Designing a nanobody against a helix-turn-helix regulator

The target is a helix-turn-helix transcriptional regulator from Comamonadaceae, possibly one domain of the full protein.

Target sequence: MQATQQDRQQPVRLEDVRQVGARIGRSKSWIHAAIKRGEFPAALRLSTRCTRWKSTDVDQWIEAQFSGMEAK

Starting nanobody, numbered sequentially along the chain: DVQLVESGGGSVQAGGSLRLSCAASGKSFGLYIMGWFRQAPGKEREGVAAGRWSDGKTYYADSVKGRFTVSLDNAENTVYLQMNSLKPEDTALYYCAAFIYANGNILRGSAKLYWGQGTQVTVSS

Computed backbone of the complex, before any changes:
Amino acid sequence: MQATQQDRQQPVRLEDVRQVGARIGRSKSWIHAAIKRGEFPAALRLSTRCTRWKSTDVDQWIEAQFSGMEAK
Amino acid sequence: DVQLVESGGGSVQAGGSLRLSCAASGKSFGLYIMGWFRQAPGKEREGVAAGRWSDGKTYYADSVKGRFTVSLDNAENTVYLQMNSLKPEDTALYYCAAFIYANGNILRGSAKLYWGQGTQVTVSS
């Protein structure tokens, strides 16, 4: 079945760890631990003090919590 | 803020049916994807079934495919899980989960992941 014409497509944004944590309901510490375990997307390190995630990577991770129900 | 309210859990004999529901309520929110997860004692939490609001696409764990049906009710902001041909191994705490735009602006906002408190389903042999 094809997707509807009204599928949402959000523009790509760069989100910091606080914005990501608010979206997924997890602490900064949890996020960094999950990255080390390979369970969350690695951040883009834009500078020593500028660590960001693409909003689309976070969206995909959240969707995968639901869509990963199909056999893997 | 948005609240998820689950209902419909209970006890049933093997082969029986139950219907779970989870309603989202609050001010100024949009639904993106809602679904059901479960956790049995001594097991890891697993996905069961989910539906995406934008196109109605559904997802099912292999273990429930053909027996469970997820459905979305846009008018009531509710996801249902119809569970048929229940087996003792379906016994678990079932959680509603949702990916929601809490201030209603899905073009600008980031959707957030919300969880219900869980409802117990017990299937006796």

All the structures and binding calls here come from prediction, and none has been measured.

The first mutant is R108Q, in the binder's CDR3, where the arginine has no lasting contact with the target. The predicted binding call is a loss, so the starting design remains the incumbent, the best design so far. The mutant cannot be placed reliably on the target. The swap removes a positive charge, which might matter at a distance or for the shape of the loop, but no direct contact explains the result.

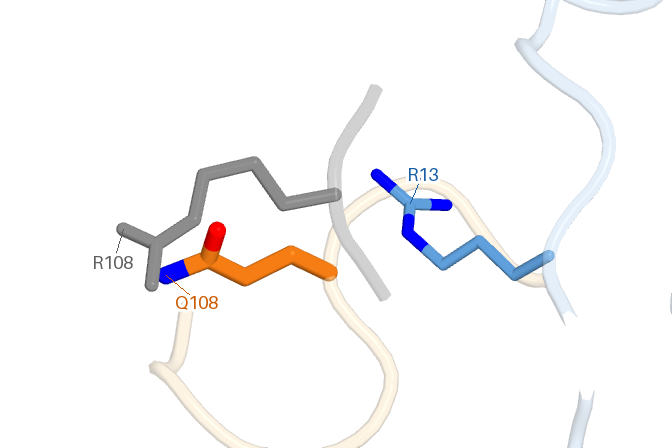
R108Q near target R13, with the old side chain in gray, the new one in orange and the target's residues in blue. Each close-up shows one of several predicted models, with close polar atoms joined by dashes; the text follows the consensus of the predictions, so the two can differ.

Next is S110G, also in CDR3, where the serine just grazes target R13. In the prediction this mutant performs worse than the incumbent, and it is dropped. Its position on the target is uncertain. Glycine gives up a hydroxyl and frees the backbone, so the swap may cost a weak polar contact, loosen the loop, or both.

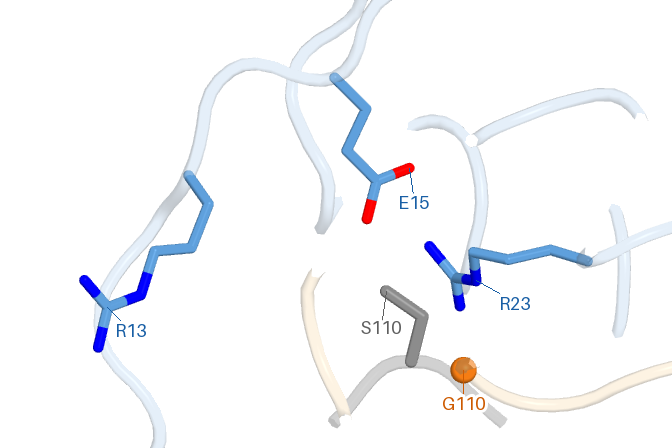
S110G with target R13, E15 and R23.

The third mutant combines I33T in CDR1 with A111K in CDR3. Binder I33 rests against target F66, and the backbone of binder A111 hydrogen-bonds to target R23. The modelled complex is far less stable, and neither swap is kept. No dependable binding arrangement emerges. Threonine offers an aromatic ring less hydrophobic surface, while lysine brings a long, positive side chain close to an arginine. Either could be responsible.

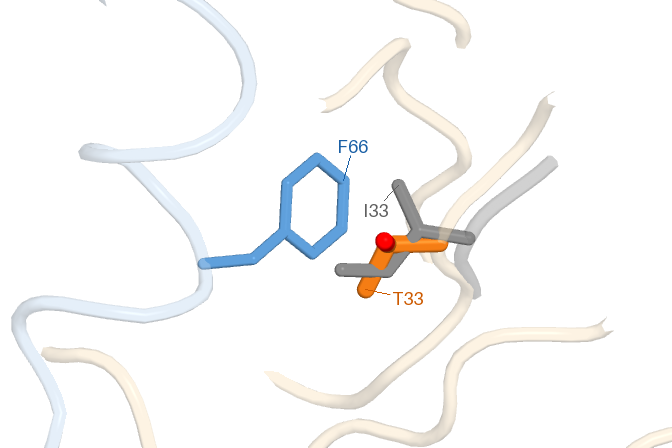
I33T beside target F66, with the mutant superposed on the earlier design's pose.

A111L changes that same alanine alone, at its backbone bond to target R23. This mutant is predicted to bind less avidly than the incumbent, which stays. Again the binder finds no clear position. Leucine is uncharged, so charge repulsion is not needed to spoil this site. A reasonable inference is that a side chain projecting so far has too little room.

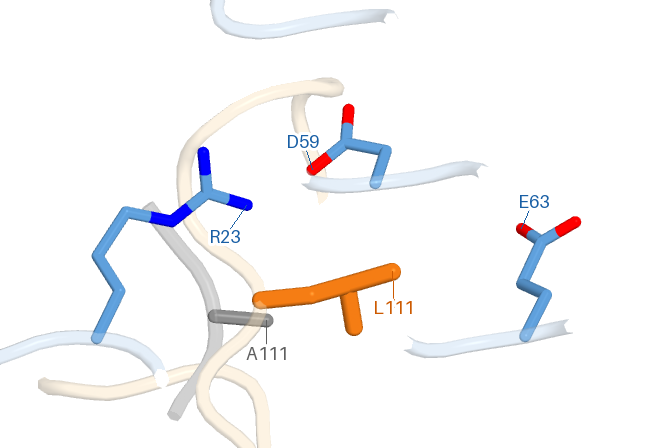
A111L with target R23, D59 and E63.

D55Y lies in CDR2, where the aspartate makes no regular contact with the target. Its predicted affinity is compromised, and the swap is discarded. There is no trustworthy model of the new complex, and the contacts offer no explanation. Aspartate often stabilizes turns, so a large aromatic replacement might disturb the loop, but that is conjecture.

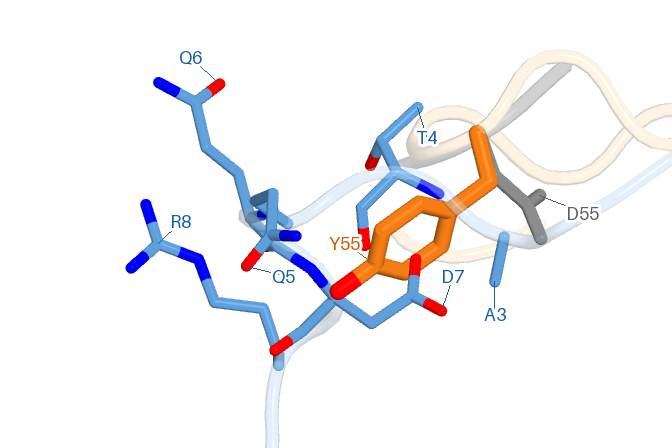
D55Y superposed on the earlier design's pose, with target residues A3 through R8.

F99I alters a CDR3 phenylalanine that lies against D59, I62 and E63 on a target helix. The computed binding call is a gain, and this mutant becomes the incumbent. The isoleucine keeps target I62 and E63, leaves D59 and reaches F66. Its smaller, branched side chain plausibly fits the hydrophobic surface between I62 and F66 more closely.

The neighbors adjust too. Binder Y101 takes over the hydrogen bond to target E63 from binder Y32, which loses touch with that residue, and binder L113 now meets target W61. Binder Y59 leaves target S67, and binder E44 comes near the like charge of target E39. The benefit may therefore belong to the whole rearrangement.

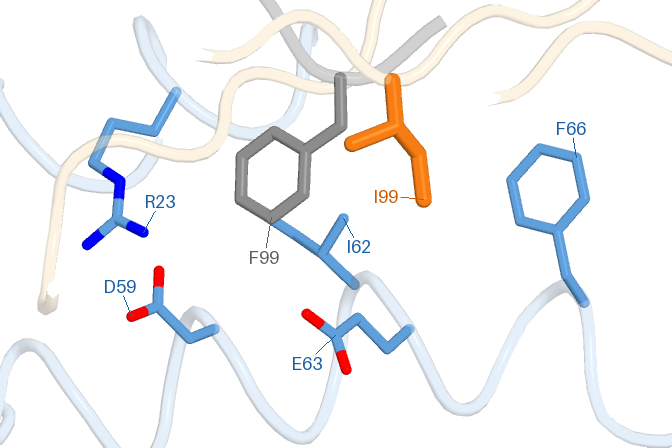
F99I among target R23, D59, I62, E63 and F66.

On this background, A111P replaces the alanine whose backbone bonds to target R23. The mutant is predicted to perform better than the incumbent and takes its place, carrying F99I along. Proline preserves the bond to R23 and adds packing against target D59 and I62. Elsewhere, binder R45 gains a hydrogen bond to target Q65, while binder L113 loses target F66.

Proline's ring curls back onto the backbone, so it probably adds surface without the reach of leucine or lysine, and it may stiffen the loop. Those longer residues were tried before F99I, however, so the comparison is imperfect.

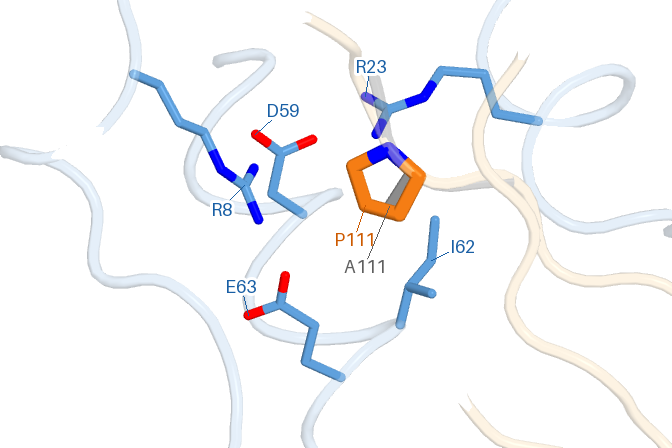
A111P with target R8, R23, D59, I62 and E63.

The next mutant pairs S110T with K112Y, on either side of the proline. Binder S110 now hydrogen-bonds to target R13, and binder K112 lies along target R23. The computed complex is much less stable, and both swaps are rejected. The binder's placement becomes unreliable. Threonine retains a hydroxyl but adds a branch near the backbone, and tyrosine replaces a flexible chain with a broad ring. Either might crowd this stretch, and the pair cannot tell us which.

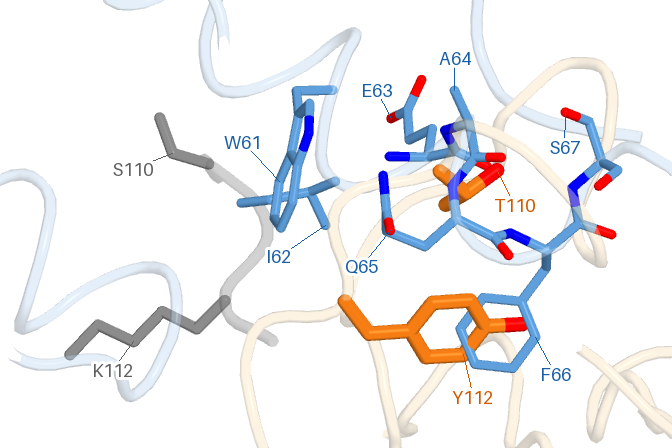
S110T and K112Y superposed on the earlier design's pose, with target residues W61 through S67.

S28T in CDR1 comes together with S54D in CDR2. Neither serine has a persistent contact with the target. This mutant is expected to bind more avidly than the incumbent, and both swaps join F99I and A111P in the new incumbent. The threonine and aspartate also lack persistent contacts, so the interface does not explain the gain. An effect on loop shape or overall charge is possible, and neither swap can be credited alone.

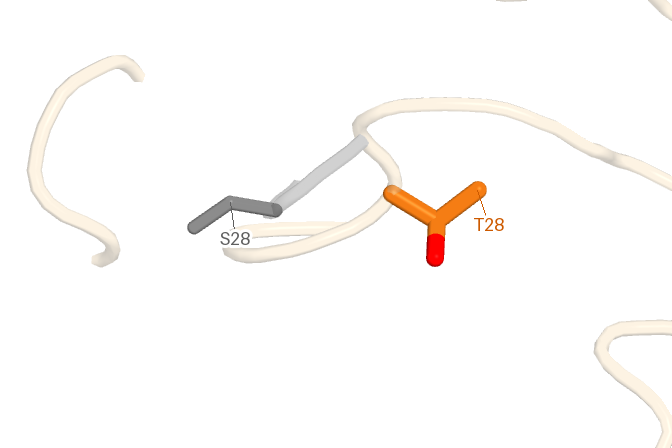
S28T, with the old binder superposed on the new pose and no target residue close enough to be drawn.

I99F restores the original phenylalanine at a position where isoleucine now sits against target I62 and F66. Predicted affinity is severely compromised, and isoleucine stays. The ring still touches I62 and F66 and adds E63, but binder L113 loses target W61 and I62, and binder R45 loses its bond to target Q65. The larger residue seems to keep its own contacts at its neighbors' expense. Both directions of this swap favor isoleucine, which shows why a side chain must be judged together with its surroundings.

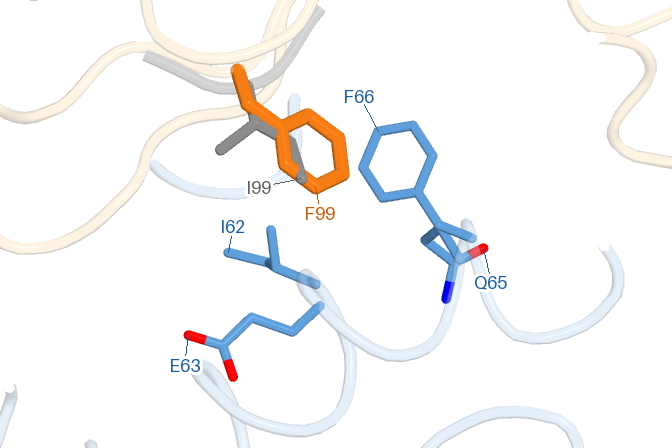
I99F with target I62, E63, Q65 and F66.

I106L changes a CDR3 isoleucine that only brushes target R8, Q10 and E63. The predicted binding call is essentially no change, and the incumbent is retained. Leucine makes no consistent contact with the target. Losing such light touches apparently costs little, as one would expect at the rim of an interface.

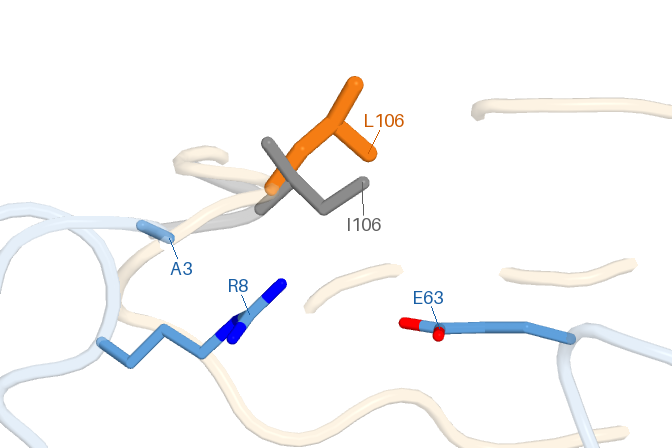
I106L with target A3, R8 and E63.

S110N and L113M are made together in CDR3. Binder S110 hydrogen-bonds to target Q10 and R13. Binder L113 forms a backbone-to-backbone bond with target R23 and nestles against I24, W61 and I62. In the model this mutant performs worse than the incumbent, and it is set aside.

Asparagine keeps the bond to R13 but loses Q10. Methionine keeps the backbone bond and I24, but trades W61 and I62 for Q65 and F66. Leucine's branched tip may suit that hydrophobic patch better, a reading that agrees with the contacts lost in I99F. The missing Q10 bond could matter as well.

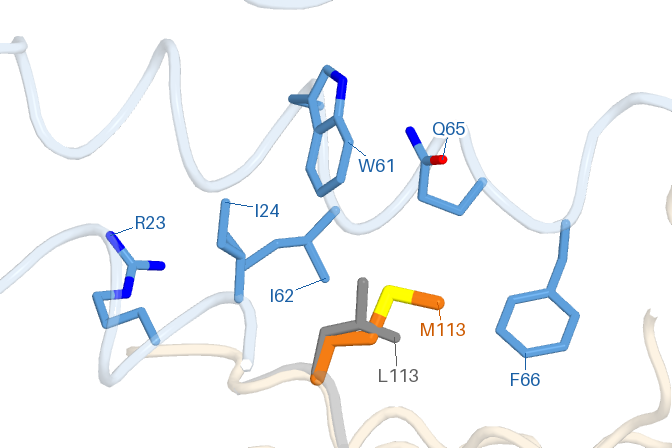
L113M with target R23, I24, W61, I62, Q65 and F66.

Another pair is G35Y in CDR1 and L107Q in CDR3. Binder G35 is in faint contact with target F66, while binder L107 leans on target D7 and pairs its backbone with Q9. The predicted complex is far less stable, so the incumbent stands. No convincing docked arrangement is found. Tyrosine could fill space that F66 needs, and glutamine could weaken the packing that supports the backbone pairing, but their effects are not separated.

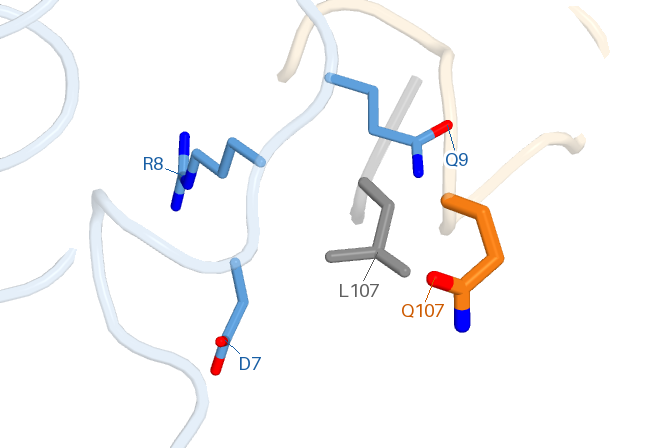
L107Q superposed on the earlier design's pose, with target D7, R8 and Q9.

I106V shortens the isoleucine that skims target R8, Q10 and E63. The mutant is predicted to bind about as well as the incumbent and is not adopted. Valine's backbone forms a hydrogen bond to target R8, with no evident benefit. Taken with I106L, this suggests that the exact shape of an aliphatic side chain matters little here.

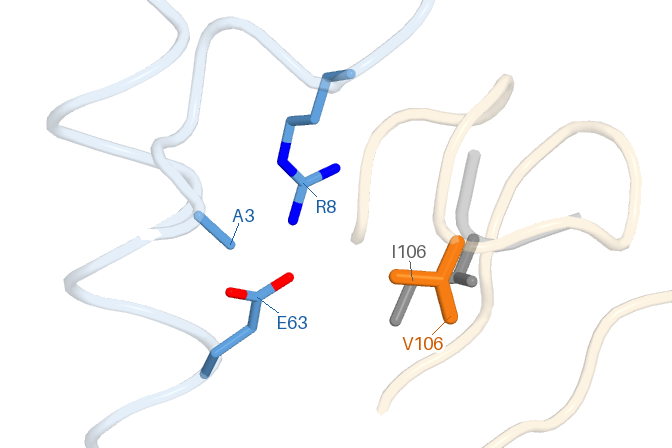
I106V with target A3, R8 and E63.

L107Y is paired with G109L, both in CDR3. Binder L107 contacts target D7 and bonds to the backbone of Q9, and binder G109 lightly touches target Q10. Predicted affinity is about unaltered, and the incumbent remains. Tyrosine only grazes Q9, and the new leucine has no stable contact. Unless the swaps offset each other, the contacts at 107 seem dispensable. That casts some suspicion on G35Y in the earlier pair, although glutamine need not behave like tyrosine.

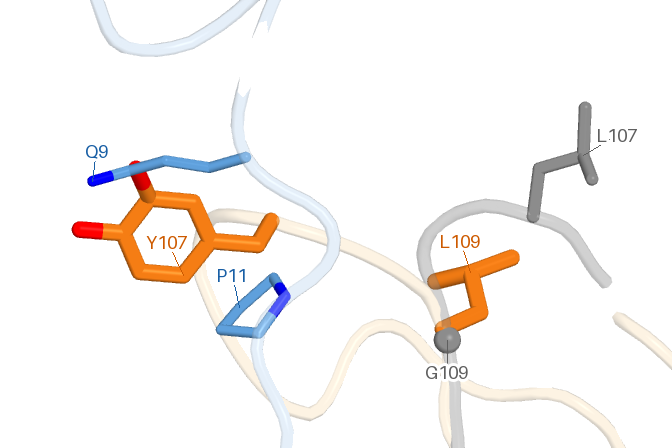
L107Y and G109L near target Q9 and P11, with the old binder superposed on the new pose.

A97M enlarges an alanine at the base of CDR3 that is in marginal contact with target F66. The computed binding call is a loss, and alanine is kept. Methionine itself makes no sustained target contact. Binder F37 and A50 lose F66, binder Y32 and Y59 pick it up, and F37 meets target M69. The bond from binder R45 to target Q65 also disappears. The added bulk probably displaces F66 from its seat.

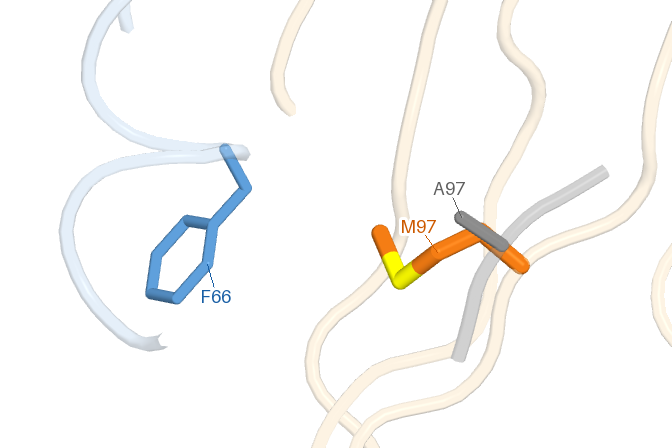
A97M beside target F66.

The best design overall carries S28T, S54D, F99I and A111P. It is predicted to bind far better than the starting nanobody, though its modelled interface is only moderately confident.

Final sequence: DVQLVESGGGSVQAGGSLRLSCAASGKTFGLYIMGWFRQAPGKEREGVAAGRWDDGKTYYADSVKGRFTVSLDNAENTVYLQMNSLKPEDTALYYCAAIIYANGNILRGSPKLYWGQGTQVTVSS

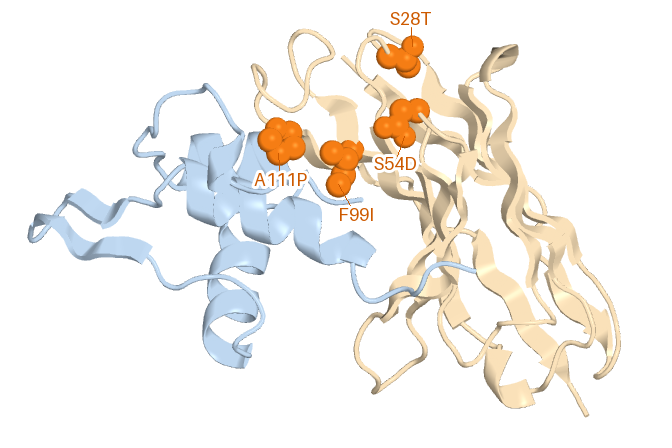
The whole final complex, with the target in pale blue, the binder in pale orange and the side chains that differ from the start as orange spheres.

For this target, the predictions favor closely fitted hydrophobic side chains against W61, I62 and F66. On the binder, that means isoleucine at 99, compact proline at 111 and probably leucine at 113, which also reaches target I24. Target F66 is cradled by binder I33, F37, A50 and I99, and small residues at 97 and perhaps 35 appear to leave it room.

Polar contacts surround this core. The backbones of binder P111 and L113 hold target R23, with binder K112 alongside. Serine is the preferred residue among those tried at 110, where it bonds to target Q10 and R13, while binder R45 bonds to target Q65 and binder Y101 to target E63. Binder T58, Y59, Y60 and K65 engage the target's tail from M69 to K72, and binder W115 meets target I24 to R26, though no swap tests these positions.

The predictions discourage extra bulk at binder positions 97 and 99, long side chains at 111 and glycine at 110, whereas position 106 tolerates conservative swaps. They also favor keeping R108, D55 and the T28 and D54 pair, for reasons the contacts do not reveal. Binder E44, R45 and D62 remain near the like charges of target E39, R26 and E70, respectively, and whether relieving those pairings would help is untested.